Biochemist: The target is a bacterial DUF5666 domain-containing protein.

Target sequence: MKYLIAIVCVVFMWSAPSYAQHAHGGEKGPNGGPMEDVAGIDAELMTSGNKITINVFDPKTTKPVATKNFTAAVMIASGSTRETVTLAPQGDNSLQGDAKSPVTAGATITLTIKTADGQSGQAKFKK

Starting nanobody, numbered sequentially along the chain: QWQLVESGGGLVQAGGSLRLSCTASGFTFTFDSMGWYRQTAGNEREWVALIYDEGVALYADSVKGRFTISRDNAKNTVYLQMNSLKPEDTAVYYCTATLIREDAPVRTYWGQGTPVTVSS

Backbone model:
Amino acid sequence: MKYLIAIVCVVFMWSAPSYAQHAHGGEKGPNGGPMEDVAGIDAELMTSGNKITINVFDPKTTKPVATKNFTAAVMIASGSTRETVTLAPQGDNSLQGDAKSPVTAGATITLTIKTADGQSGQAKFKK
Amino acid sequence: QWQLVESGGGLVQAGGSLRLSCTASGFTFTFDSMGWYRQTAGNEREWVALIYDEGVALYADSVKGRFTISRDNAKNTVYLQMNSLKPEDTAVYYCTATLIREDAPVRTYWGQGTPVTVSS
């Protein structure tokens, strides 16, 4: 009957969702691989046989981002099998590693990444 | 109803050691990965280490060679052995656990934190 509505909560919510509003979920990256926003960067997944590559781009400009001081791994799940692959810096803007077996269609690939400036996160891809 | 409980924090002299543990209670399965973050006053949480259920471990550069992460899947417990501690390691240490399912978003759970103070 005489309850005041807490208006302040709405103000903080309108300022929060900028990273969740990126347009890149489910999009293809510059090299044609699936791309996800994670840890303040865009990560593009490329697979070729056993080789897994993450190409890294700035989410606003699409410019390559240096990966020299990044730390990353992927977990590959296909049916009941699971494998974790550590990724190492490769070239200017890539992280790369080799799985024991070829990455098959339908596999779920979960990236864990820490950027050079200390941001971290996880992104999920379907092959 | 899921709960992560950290223990083993406290005060230690520089050069000393501490072993943190974190048990995930209320589960009947293992997490895909477990790990540790830390936070100093006025700063964002910093990733420290992560270990996958098959034993692959990742470390932040600042702790590599001094800290060792391990896990006991039967107990749903992750450990952080912290050796050669420095005053810079002073922080609140948070346990994390991550569940990855094929048809659901990745879920990460956080503990309440355990303080570690390294005196010079």

Structural biologist: All structures and outcomes here are computed, with each effect reflecting how a predicted interface scores, and none is confirmed by experiment.

Biochemist: What does L to I at position 58, in the binder's CDR2, do?

Structural biologist: The mutant is inferior by the score. L58 rests on target T71 and A73, whereas isoleucine yields no reliable pose. Branching closer to the backbone may fit this strand surface less well.

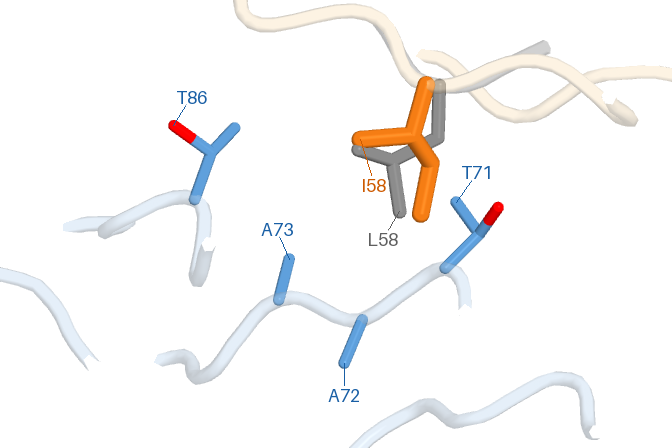
L to I at position 58, with the old side chain gray, the new one orange and target T71, A72, A73 and T86 blue. These views use one predicted model apiece and draw its polar contacts as dashes; the description keeps to bonds found in a majority of the models.

Biochemist: And in CDR3, R to Q at position 101 with E to W at position 102?

Structural biologist: They are predicted to destabilize the complex greatly. Both original residues make backbone hydrogen bonds with target K124, and E102 forms a salt bridge with target K126. The mutant cannot be placed reliably, and neither edit can be blamed alone.

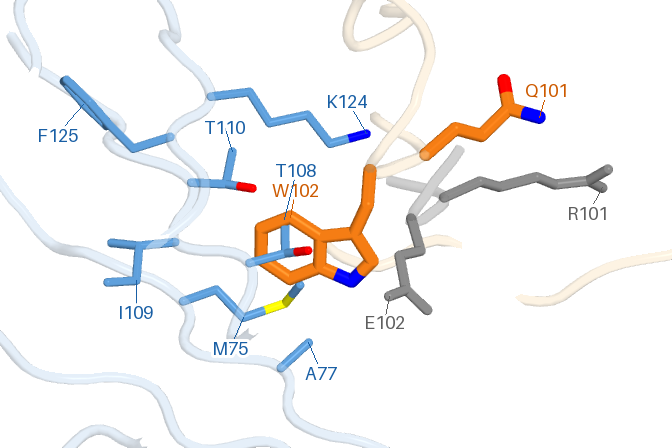
R to Q at position 101 and E to W at position 102, laid onto the earlier pose near target M75, T110 and K124.

Biochemist: What about I to S at position 100 with E to N at position 102?

Structural biologist: The score is essentially unchanged, so the reference stays. I100 lies against target M75 and T110. In a shifted pose, serine keeps T110 and adds a backbone hydrogen bond to target K124, while N102 gives up K124 and K126 and only grazes target T108. The rearrangement may offset the losses.

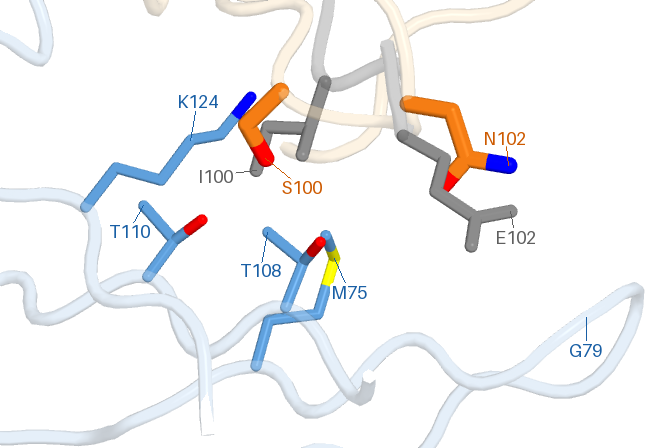
I to S at position 100 and E to N at position 102 near target M75, T110 and K124, with the old binder laid onto the new pose.

Biochemist: How about Y to V at position 52, in CDR2?

Structural biologist: That is a much poorer predicted binder. Y52 covers target A73 and T84 and hydrogen-bonds to T112. Valine gives no dependable pose, perhaps because it is too short to replace the ring.

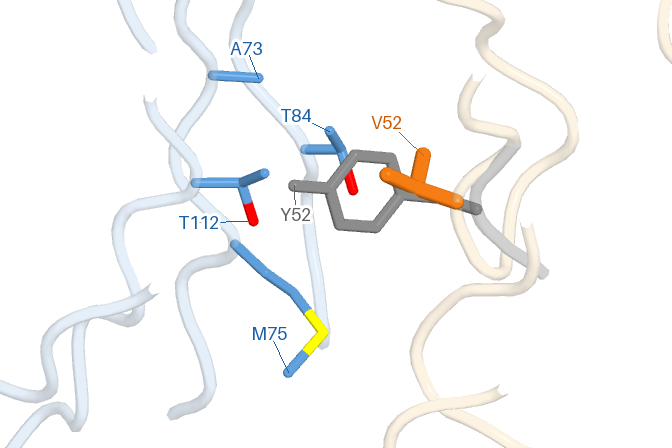
Y to V at position 52, laid onto the earlier pose near target A73, T84 and T112.

Biochemist: And L to V at position 58?

Structural biologist: It is far inferior by the score, and its placement is uncertain. Valine probably lacks leucine's reach toward target T71 and A73.

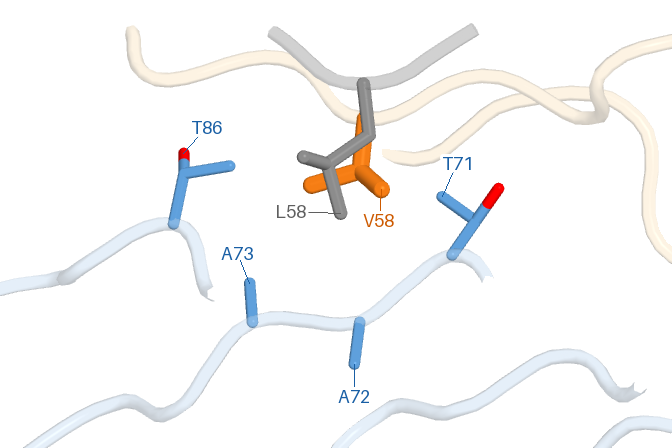
L to V at position 58 beside target T71, A72 and A73.

Biochemist: What does E to N at position 54, in CDR2, do?

Structural biologist: Predicted binding is about level, and the edit is not kept. E54 leans on target T84 and hydrogen-bonds to its side chain and backbone, while asparagine hardly reaches it. Those bonds seem to bring little net benefit.

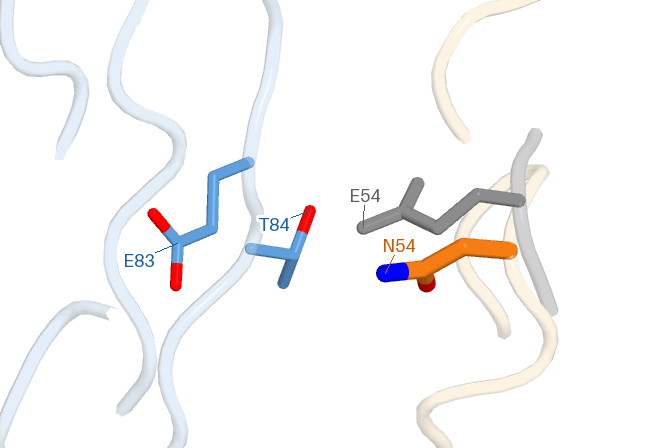
E to N at position 54 beside target E83 and T84.

Biochemist: And V to I at position 106, in CDR3?

Structural biologist: This is predicted to stabilize the complex, and the mutant becomes the reference. Valine contacts target K124, and isoleucine spans both K124 and Q122. Its extra carbon plausibly covers more of their nonpolar stems.

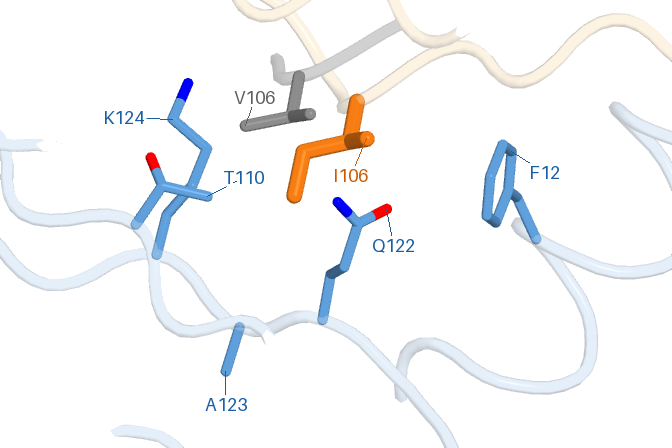
V to I at position 106 beside target Q122, A123 and K124.

Biochemist: What about L to Y at position 50 in CDR2, with T to V at position 108 in CDR3?

Structural biologist: The pair makes a poorer predicted binder. Tyrosine retains leucine's contact with target T112 and adds a hydrogen bond to target Q122, which binder residue 108 skims before and after. The pose shifts, so accommodating the ring might cost more than the bond repays, though the edits are not separated.

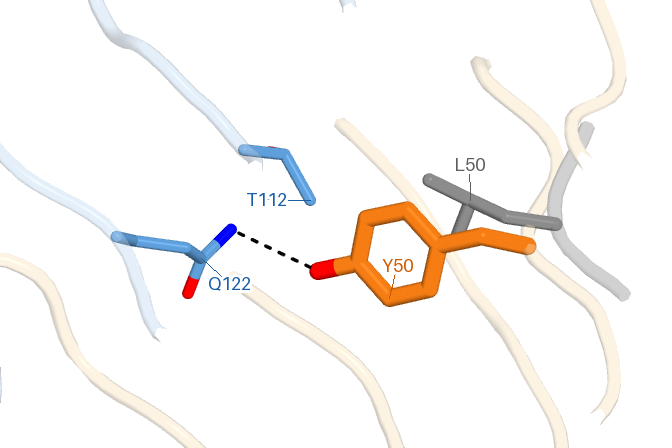
L to Y at position 50 beside target T112 and Q122.

Biochemist: And I to H at position 100?

Structural biologist: It is predicted to destabilize the complex strongly, leaving no trustworthy pose. A polar ring may fit badly where isoleucine meets target M75 and T110. Serine is tolerated alongside another edit, so shape may matter more than polarity.

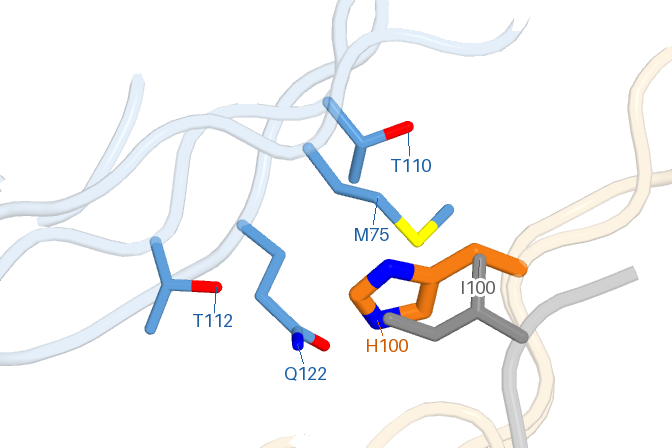
I to H at position 100 near target M75, T110 and T112.

Biochemist: How does L to F at position 58 fare?

Structural biologist: By the score it is far inferior. In this reference, leucine sits across target T71, A72 and A73, while phenylalanine gives no clear arrangement. Hydrophobicity alone appears insufficient here.

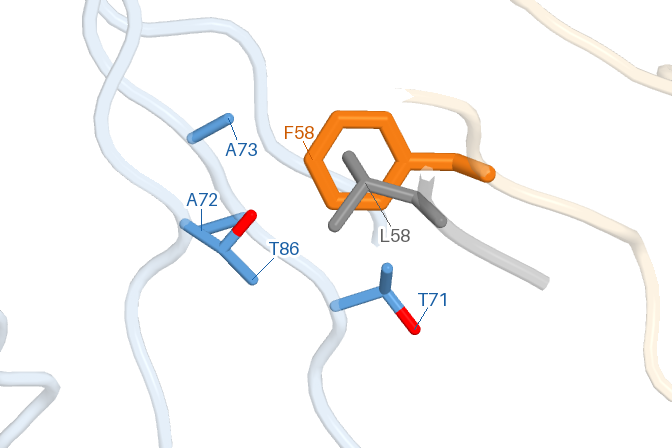
L to F at position 58 beside target T71, A72 and A73.

Biochemist: And T to W at position 108 of the binder?

Structural biologist: The mutant is a far poorer predicted binder, without a reliable pose. Threonine only brushes target Q122, so lost contacts do not explain this. Tryptophan may simply be too bulky.

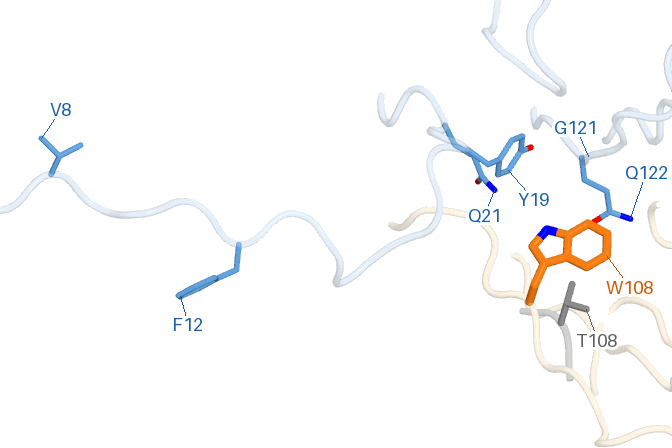
T to W at position 108 near target Y19, G121 and Q122.

Biochemist: What about Y to F at position 52?

Structural biologist: It is superior by the score and becomes the reference. The ring stays on target A73 and T84 but loses its hydrogen bond to T112. Binder E102 also regains its salt bridge with target K126, which the previous reference lacks. The ring seems to be what counts, and the hydroxyl may not repay the cost of shedding water.

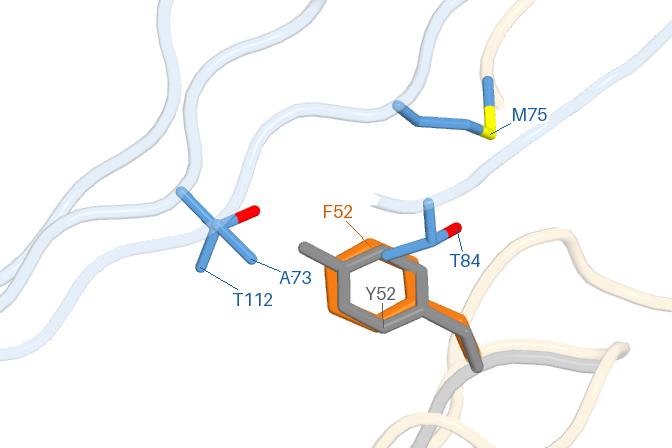
Y to F at position 52 beside target A73, T84 and T112.

Biochemist: And F to L at position 52?

Structural biologist: That is predicted to destabilize the complex. Leucine keeps target T84 but trades A73 for M75. Binder L58 replaces L50 against target T112, binder D32 leaves M75, and E54 loses a hydrogen bond to T84. A flat ring may seat the surrounding residues better.

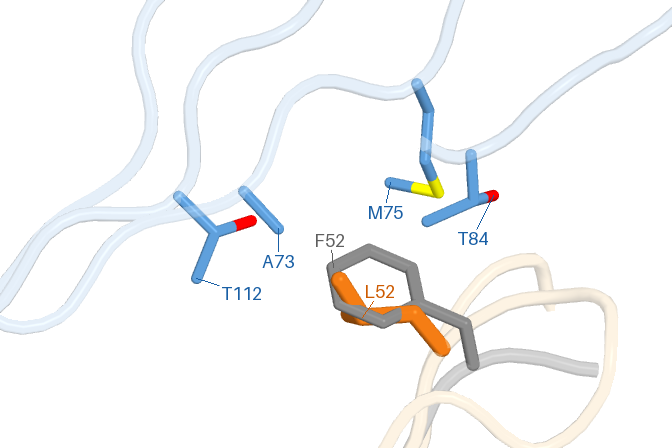
F to L at position 52 near target A73, M75 and T84, with the old binder laid onto the new pose.

Biochemist: How about F to Y at position 52 with E to R at position 102?

Structural biologist: Together they are far inferior by the score. Tyrosine restores the bond to target T112, while arginine keeps the backbone bond to target K124 but loses the K126 salt bridge. Reversing the earlier gain probably explains part of the drop, and a positive charge near two lysines may add to it.

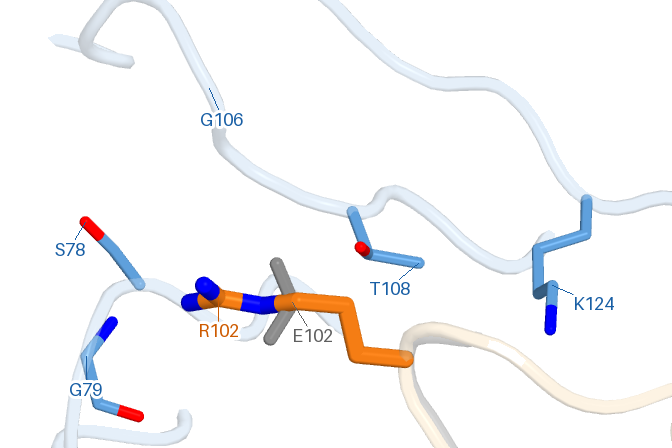
E to R at position 102 near target T108 and K124, with the old binder laid onto the new pose.

Biochemist: And S to L at position 33, in CDR1, with E to D at position 54?

Structural biologist: This is a much better predicted binder, and both edits enter the reference. S33 grazes target Q122, and leucine lightly touches T112 too. D54 keeps a hydrogen bond to target T84 but drops glutamate's packing and backbone bond. Binder framework residue W47 gains target T112 and I113, while L50 loses T112. That repacking may help, but neither edit can be credited alone.

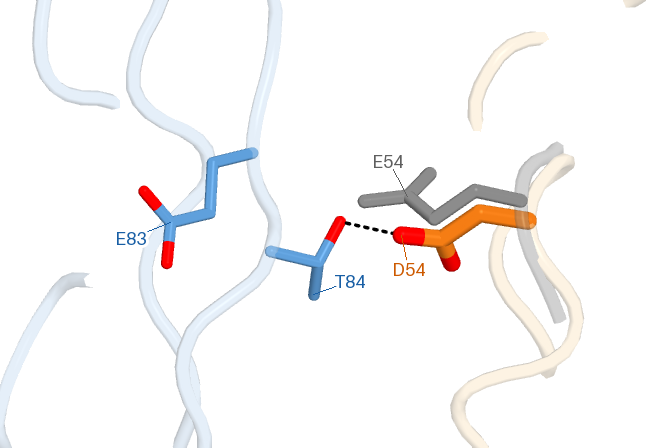
E to D at position 54 beside target E83 and T84.

Biochemist: What about F to L at position 52 with R to K at position 101?

Structural biologist: They are predicted to destabilize the complex sharply. Lysine preserves the backbone bond to target K124, but leucine again swaps target A73 for M75, and binder L58 exchanges target A72 for T112. Losing the ring likely contributes, while lysine's share is unclear.

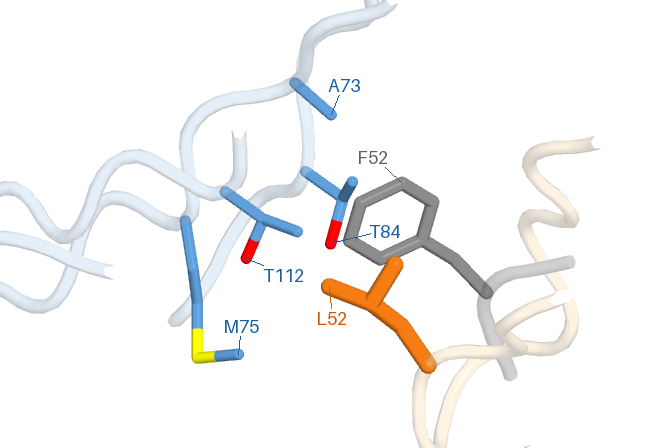
F to L at position 52 beside target A73, M75 and T84.

Biochemist: And V to L at position 56, in CDR2?

Structural biologist: It is comparable by the score, so the reference stands. Either side chain rests on target T84, and binder D54 gains packing there without evident benefit.

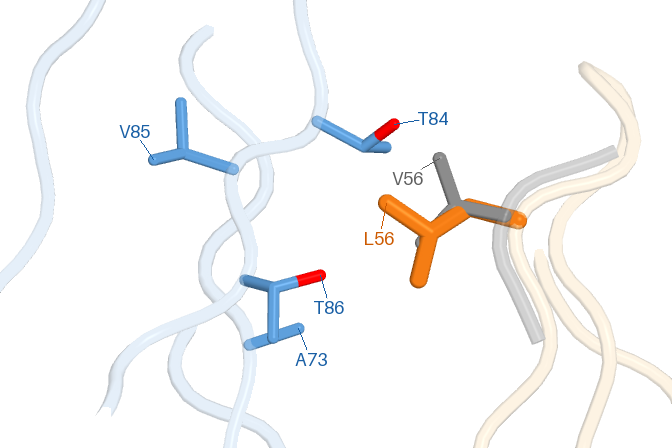
V to L at position 56 near target A73, T84 and T86.

Biochemist: How about F to L at position 52 with I to L at position 106?

Structural biologist: The result is a much poorer predicted binder. L52 again contacts target M75 instead of A73, and binder L58 loses target A72. L106 keeps target Q122 but moves from K124 to A123. Disturbing both patches may compound the cost.

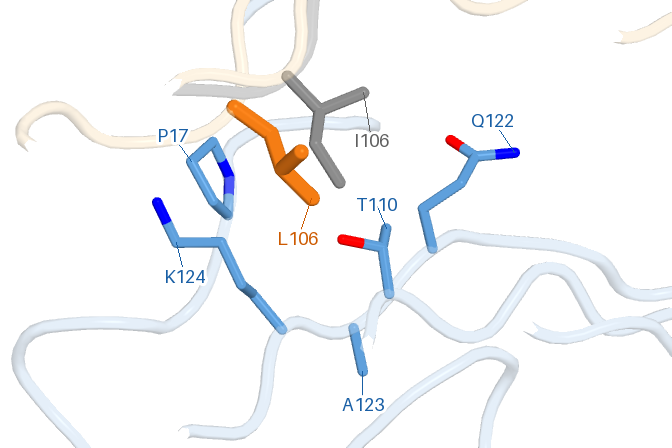
I to L at position 106 beside target Q122, A123 and K124.

Biochemist: Which design is best overall?

Structural biologist: The one carrying S to L at position 33, Y to F at position 52, E to D at position 54 and V to I at position 106. It is far superior to the start by the score, with a confidently predicted interface.

Final sequence: QWQLVESGGGLVQAGGSLRLSCTASGFTFTFDLMGWYRQTAGNEREWVALIFDDGVALYADSVKGRFTISRDNAKNTVYLQMNSLKPEDTAVYYCTATLIREDAPIRTYWGQGTPVTVSS

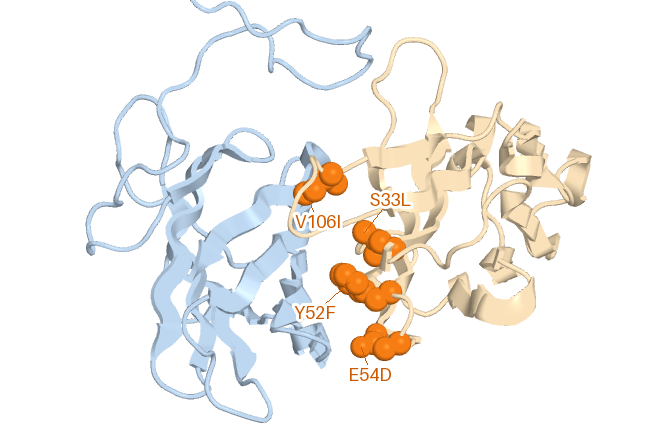
The whole final complex, with the target pale blue, the binder pale orange and side chains that differ from the start as orange spheres.

Biochemist: So what does this target want from a binder?

Structural biologist: The predictions favor closely fitted nonpolar side chains across its threonine-rich strands: binder F52 on target A73 and T84, L58 on T71 through A73, I100 on M75 and T110, and I106 on Q122 and K124. Binder L33 and D54 are favored as a pair.

Around that core, binder W47 packs broadly, Y37 hydrogen-bonds to target S120, and D32 and D53 form salt bridges with target R82, although no edit probes these. Binder R101 and A104 hold target K124 through backbone bonds.

Binder position 54 tolerates asparagine, and 56 tolerates leucine. The predictions argue against removing the ring at 52, using isoleucine, valine or phenylalanine at 58, and placing histidine at 100 or tryptophan at 108. Arginine and tryptophan at 102 are suspect, though seen only in paired edits. Overall, they favor good shape over additional hydrogen bonds.